# Nanobody variants against an N-acetyltransferase

The target is an N-acetyltransferase from Thermodesulfobacteriota.

Target sequence: MGRPQPFIIRPARAADLPALTALLELLFSIEEDFSFDEALQRQGLGLLLDSQEAVILVAELQDRVIGMCTGQLLISTAIGGPKVVVEDVVVLPGHHRCGVGSRLLEELAAWARRRGASRLQLLADRNNQPALGFYSHQGWHKTRLICLCKEI

Starting nanobody: QVQLVESGGGLVQPGGSLRLSCAASGFTFSKELMTWVRQAPGKGPEWIATITARGNIYYDDSTKGRFTISRDNAKNTLYLQMTSLKPEDTALYYCAKNYPNMPYARRAKRVYRGPGTQVTVSS

Backbone model:
């Protein structure tokens, strides 16, 4: 009997869309601010897959996708160059203690550096202390800025 | 207010089967992600299985293949079918609304749970 093989991190491909859509359903289970709509999420994932300015990374264990994250380049005048906006960080239940989230973010940072970016940023709910703790241990820090939204 | 009431536990011999039920009220059951958790004496809580509103299912590896989570949205009821039970499955089993501990998500989720039903696997 061998030990389970370690997971790998790789770019997503079109065949991953069903697994990615299921991961987004888990992530969007938060109530009133987001609704899961399979067609919209699949369309958004497709746009990211086709973009030269974005990446979807997956964590794969034994041919099964168990986690994801996305990154998108944005030009920052403050930096004089690119930064990466991180979204869609999610790991399947039962895999949260295996370092999958950390590895996804490490590989995303590597992708960002190869694209010339020196900063990653993401949004997190101030009331989600486990998430804030995780990101703090990974070297992230809070800013004083908040996110404001307006529908047009 | 949210209520979750588990039933179906009891004493069973090794190799036996049980079906647990969780009756839910006080929320729109069909739109919620539901979870089974167990806790053995002297141990921390152990996640078993989650079923989403759309019916996607996730299992802990230790019970995969032996336990089946399901839901009946018309009856507002969550189920756990357990087979091939072992003494190490002895625990208090409870259901929860939502999935606890989503440390990467943007939103903090409020988790509600029931009082649980005891499963004891013994000769």
């Amino acid at each position: 009997m061998g030990r389970p093989q370690p997971f790998i991190i790789r770019p997503a491909r079109a065949a991953d869309l069903p697994a990615l859509t299921a991961l987004l359903e888990l992530l969007f289970s938060i109530e009133e601010d987001f609704s899961f709509d399979e067609a919209l999420q699949r369309q958004g994932l497709g746009l990211l897959l086709d973009s030269q300015e974005a990446v979807i990374l997956v964590a794969e264990l034994q041919d099964r996708v168990i986690g994801m994250c996305t990154g998108q380049l944005l030009i920052s005048t403050a930096i004089g160059g690119p930064k990466v906006v991180v979204e869609d960080v999610v790991v399947l239940p039962g895999h949260h203690r295996c370092g999958v989230g950390s590895r996804l973010l490490e590989e995303l940072a590597a992708w960002a550096r190869r694209r010339g970016a020196s900063r990653l940023q993401l949004l997190a709910d101030r009331n989600n202390q486990p998430a804030l703790g995780f990101y703090s241990h990974q070297g992230w820090h809070k800013t004083r800025l908040i996110c404001l939204c307006k529908e047009i | 207010q949210v209520q979750l009431v588990e039933s179906g536990g009891g004493l069973v011999q090794p190799g036996g089967s049980l079906r647990l039920s969780c009756a839910a009220s006080g929320f729109t059951f069909s739109k919620e992600l539901m979870t089974w958790v167990r806790q053995a004496p002297g141990k921390g809580p152990e996640w078993i299985a989650t079923i989403t509103a759309r019916g996607n299912i996730y299992y802990d590896d230790s019970t995969k293949g032996r336990f089946t989570i399901s839901r009946d949205n018309a009856k507002n009821t969550l189920y756990l079918q357990m087979t091939s039970l072992k003494p190490e499955d002895t625990a208090l089993y409870y259901c929860a609304k939502n999935y606890p501990n989503m440390p990467y998500a943007r939103r903090a989720k409020r988790v509600y749970r029931g009082p649980g039903t005891q499963v004891t696997v013994s000769s």

Every structure and effect on binding described here is computed rather than measured.

## M102G

Problem: The starting nanobody is the first parent. What happens when its CDR3 residue M102 becomes glycine?

Solution: M102G is predicted to be harmless. Packing against target L26 disappears, while binder N98 and Y99 pick up target I30, possibly compensating. Only helpful swaps are carried forward, so the parent stays.

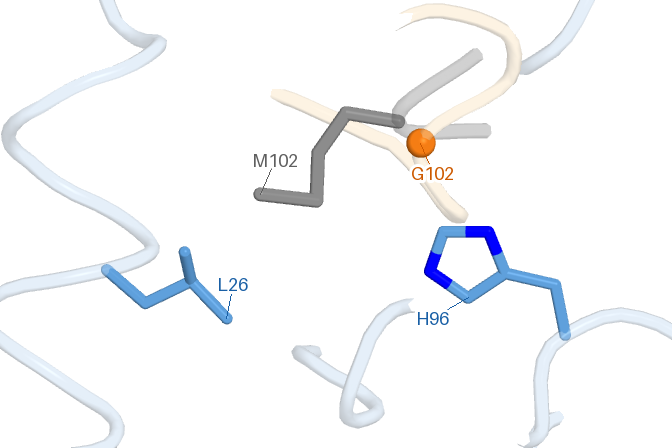
M102G near target L26 and H96, with the old side chain gray, the new one orange and target residues blue. These views use one predicted model apiece and draw its polar contacts as dashes; the text goes by what most predictions agree on, which may be fewer bonds.

## T52Y

Problem: How does tyrosine fare in place of CDR2's T52?

Solution: T52Y is predicted to be harmful. Threonine packs against target E25 and hydrogen-bonds to it. The tyrosine cannot be placed reliably, so the structural cause remains uncertain.

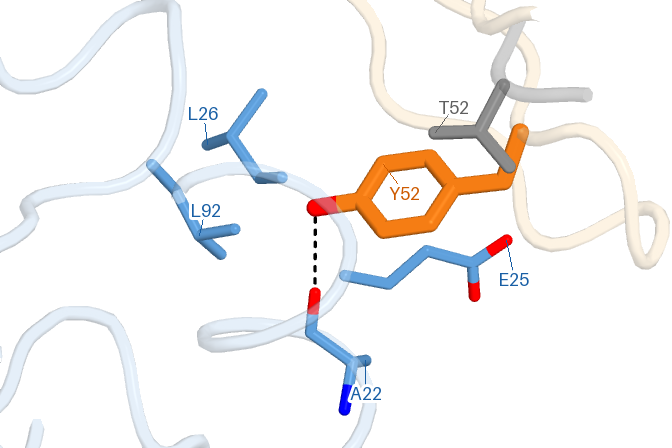
T52Y near target E25 and L26.

## Y104R

Problem: What if CDR3's aromatic Y104 becomes a charged arginine?

Solution: The prediction for Y104R is harmless. Tyrosine lies against target V89, V91, G101 and F134 and hydrogen-bonds to H96 and Y135. Arginine trades all this for target I30, and the contacts do not explain why that is tolerated.

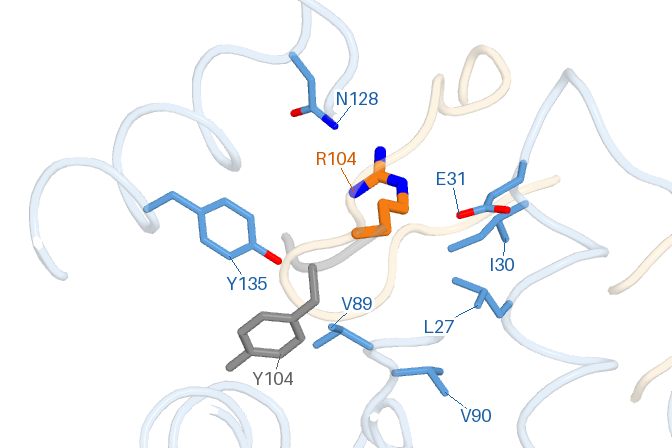
Y104R with target I30, V89 and Y135.

## Y58A

Problem: What does trimming CDR2's Y58 to alanine do?

Solution: Y58A is expected to be harmless. The ring rests on target L26 and L92, whereas alanine only grazes L92, suggesting that this packing is dispensable.

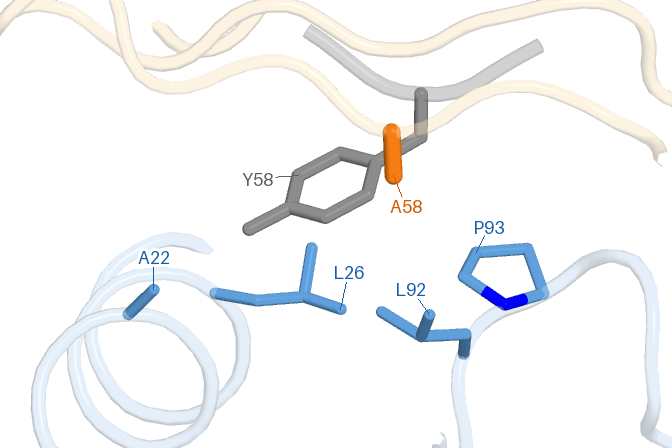
Y58A beside target L26 and L92.

## R54S

Problem: How does a small serine compare with CDR2's R54?

Solution: R54S is predicted to be helpful, and this variant becomes the parent. Arginine's salt bridge to target E38 and packing on E25 and F36 go. Serine keeps the backbone hydrogen bond to E25 and adds one from its hydroxyl, which may suit that carboxylate better. Binder N98 and M102 also gain contacts with target I30 and H96, respectively.

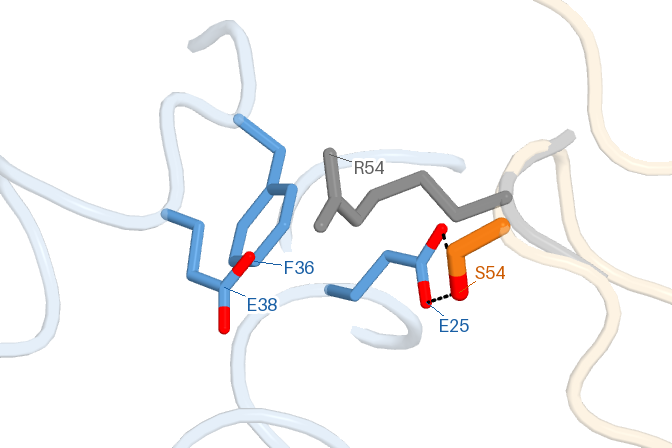
R54S with target E25, F36 and E38.

## Y104W

Problem: What comes of a larger ring at CDR3 position 104?

Solution: Y104W is modelled as harmless. Tryptophan occupies much the same hydrophobic patch, adding target V90 but losing G101 and the hydrogen bond to H96's backbone.

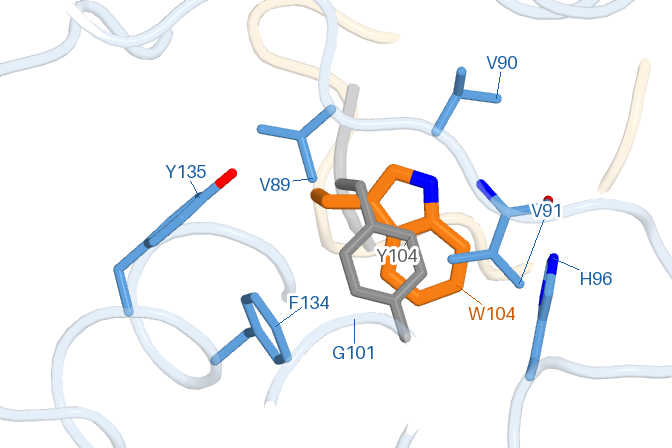
Y104W among target V89, V90, H96 and F134.

## P103Y

Problem: What if CDR3's rigid P103 becomes tyrosine?

Solution: P103Y comes out as harmless in the prediction. Contact with target P130 and the backbone hydrogen bond to A131 persist, and added packing on F134 brings no evident benefit.

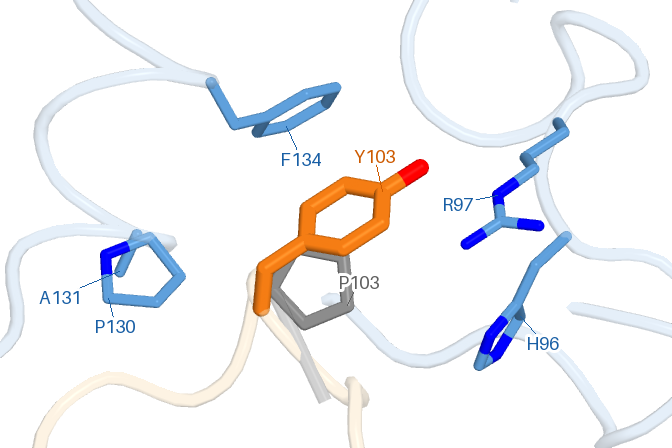
P103Y near target P130, A131 and F134.

## Y104F

Problem: Does the hydroxyl of the binder's Y104 matter?

Solution: Removing it with Y104F is predicted to be harmless. Phenylalanine stays against target V89, V91 and F134 without the hydrogen bonds to H96 and Y135, so those bonds appear optional.

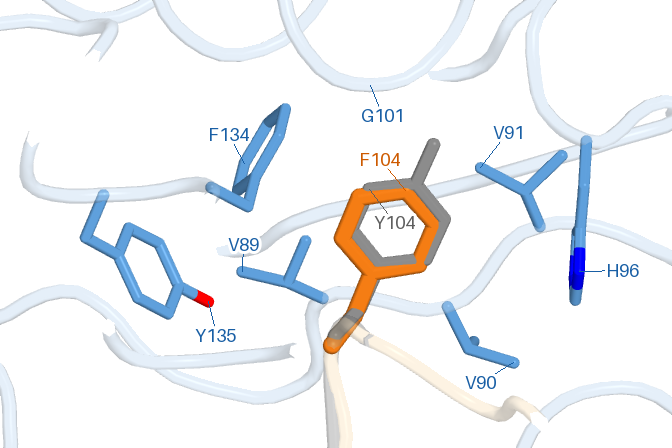
Y104F with target V91, H96, F134 and Y135.

## P103I

Problem: How does a branched isoleucine fare at binder position 103?

Solution: P103I is computed to be harmless. Isoleucine keeps target P130 and reaches F134, perhaps offsetting the lost backbone hydrogen bond to A131.

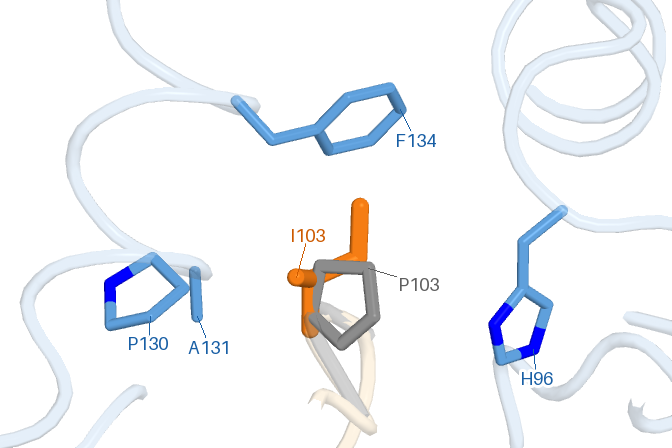
P103I beside target P130, A131 and F134.

## A108F

Problem: What happens when CDR3's small A108 becomes phenylalanine?

Solution: The prediction for A108F is harmful. Alanine only brushes target I30, E32 and N128, while phenylalanine packs on N128 and bonds to D125 through its backbone. However, binder R107 loses its salt bridge to target D125, and binder A105 leaves target E31. The ring may disturb its neighbours in this polar region.

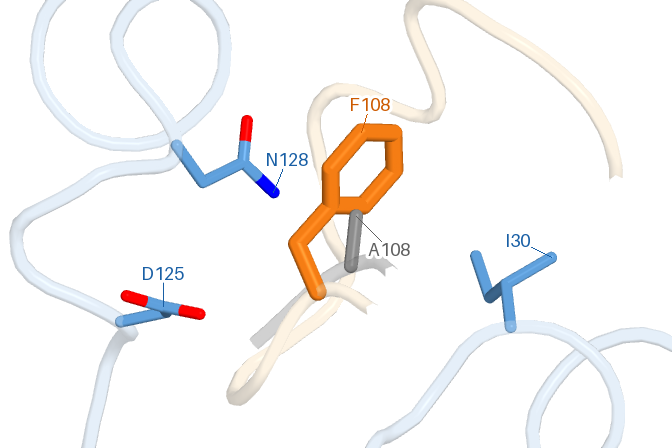
A108F with target I30, D125 and N128.

## K109N

Problem: What if CDR3's K109 becomes a shorter, neutral asparagine?

Solution: K109N is expected to be harmful. Lysine runs along target S29 through E32, hydrogen-bonding to the backbones of S29 and I30. Asparagine retains only packing on I30, probably lacking the reach and charge for this partly acidic stretch.

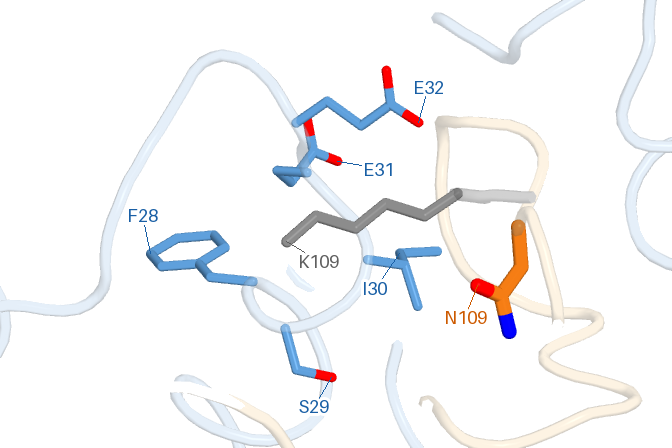
K109N along target S29, I30, E31 and E32.

## S54D

Problem: How does aspartate compare with the parent's S54 in CDR2?

Solution: S54D is predicted to be harmful. Serine's hydrogen bonds to target E25 vanish, and a negative charge now sits beside that glutamate, making repulsion a likely contributor.

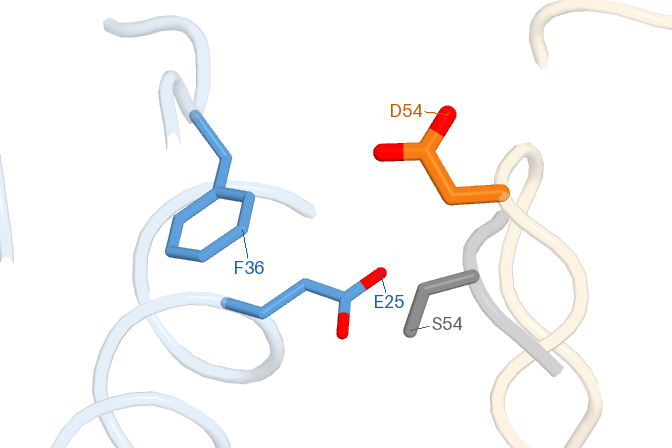
S54D near target E25 and F36.

## A108R

Problem: What does arginine do in place of the binder's A108?

Solution: Predicted to be helpful, A108R joins the parent. Alanine's glancing contacts give way to packing on target N128, and binder N101 gains target H96. Binder R106 forms a salt bridge with target E31, although it does so in A108F too. Unlike phenylalanine, arginine preserves its neighbours' contacts, and its charge may suit the acidic surroundings.

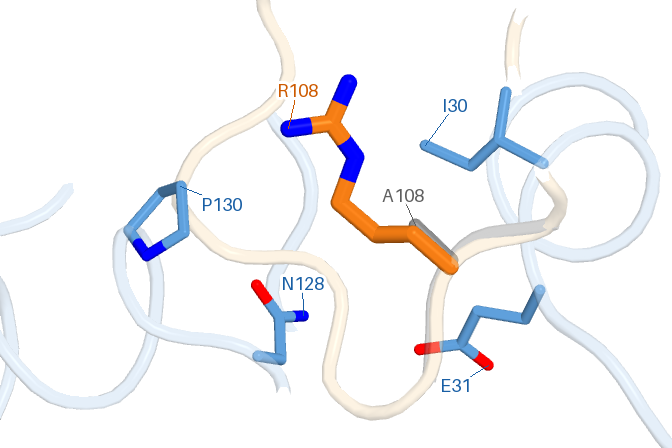
A108R with target I30, E31 and N128.

## P100L

Problem: What follows from replacing CDR3's P100 with leucine?

Solution: P100L is modelled as helpful and is carried forward. Proline has no consistent contact, whereas leucine nestles against target L26, I30 and P93. Covering this hydrophobic patch plausibly outweighs the contacts that binder N98 and Y99 lose there.

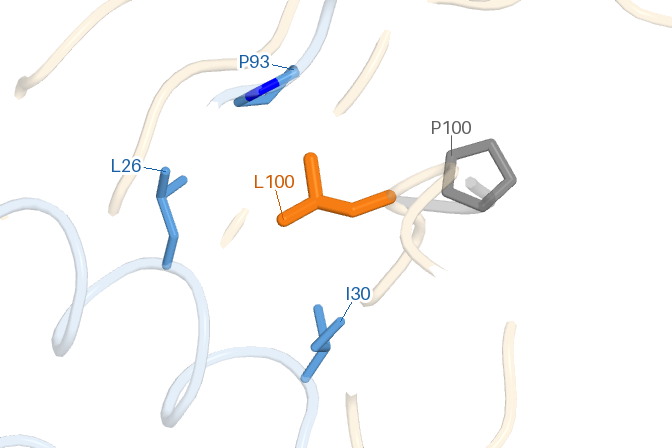
P100L among target L26, I30 and P93.

## M102Y

Problem: How does an aromatic ring fare at CDR3 position 102?

Solution: M102Y is predicted to be harmless. Methionine touches target I30 and V90 in this parent, and tyrosine keeps both while adding H96. Binder N101 loses its packing on that histidine, so the exchange may be even.

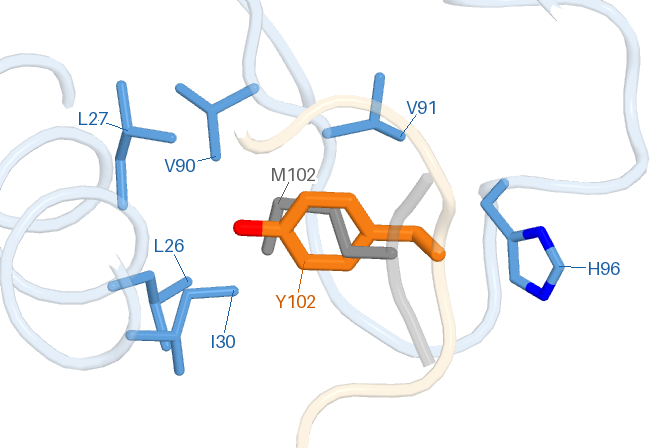
M102Y near target I30, V90 and H96.

## T52K

Problem: What if CDR2's T52 becomes a positively charged lysine?

Solution: T52K is predicted to be very harmful. Lysine gains a salt bridge to target E25 and touches L26, but the hydrogen bonds from binder T52, S54 and N56 to E25 all disappear. The charge pair seems a poor substitute for that network.

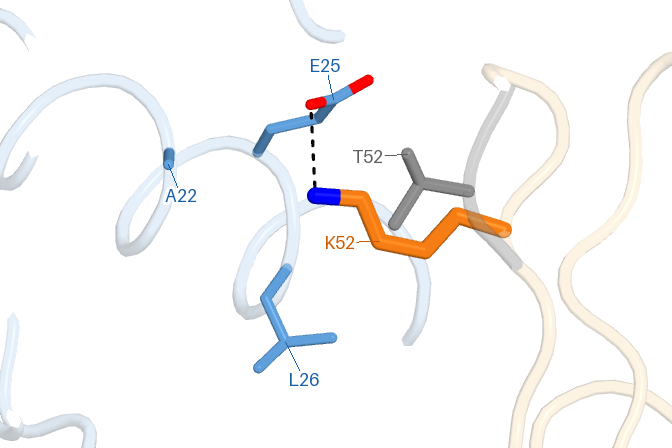
T52K with target A22, E25 and L26.

## Y104T

Problem: What happens when the binder's Y104 shrinks to threonine?

Solution: Y104T is computed to be harmless. Threonine loses target V91, H96 and G101, but still touches V89 and F134 and adds a hydrogen bond to V89's backbone. A ring appears unnecessary here.

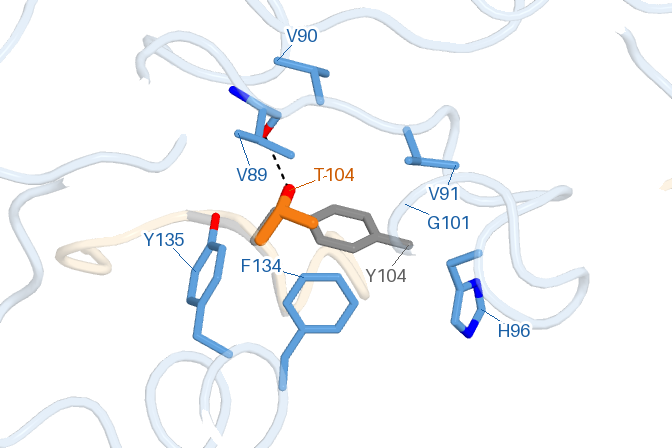
Y104T among target V89, V91 and F134.

## R106H

Problem: How does histidine compare with CDR3's R106?

Solution: The prediction for R106H is harmless. Salt bridges to target E31 and E87 go, as does packing on F34 and A124. Histidine keeps backbone hydrogen bonds to E31 and D125 and adds a bond to L123's backbone, which may suffice.

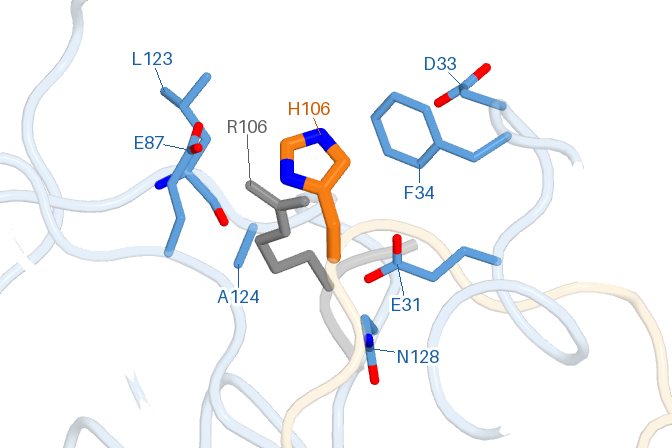
R106H with target E31, E87 and L123.

## R54S, A108R and P100L together

The best design carries these three swaps and is predicted to bind far better than the start, with a confidently modelled interface.

Final nanobody: QVQLVESGGGLVQPGGSLRLSCAASGFTFSKELMTWVRQAPGKGPEWIATITASGNIYYDDSTKGRFTISRDNAKNTLYLQMTSLKPEDTALYYCAKNYLNMPYARRRKRVYRGPGTQVTVSS

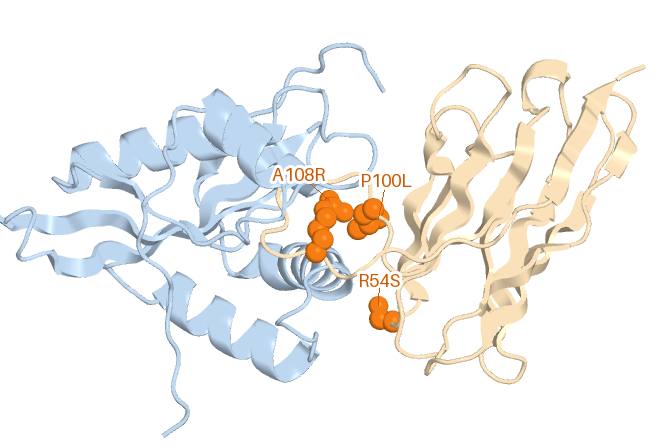
The final complex, with the target pale blue, the binder pale orange and the side chains changed by R54S, P100L and A108R as orange spheres.

## What this target wants

Around target E25, the predictions favor short, neutral hydrogen-bond donors: binder T52, S54 and N56. They disfavor tyrosine and especially lysine at 52, and a negative charge at 54.

In CDR3, they favor a hydrophobic leucine at 100 to cover target L26, I30 and P93. Near target E31, E32 and N128, they favor long, positive side chains at binder 108 and 109, where phenylalanine and asparagine, respectively, are best avoided.

Binder positions 58, 102, 103, 104 and 106 contact the target yet tolerate every swap tried, so a well-connected side chain need not be essential. Overall, the predictions favor adding contacts at underused positions while preserving the hydrogen bonds to target E25, S29 and I30.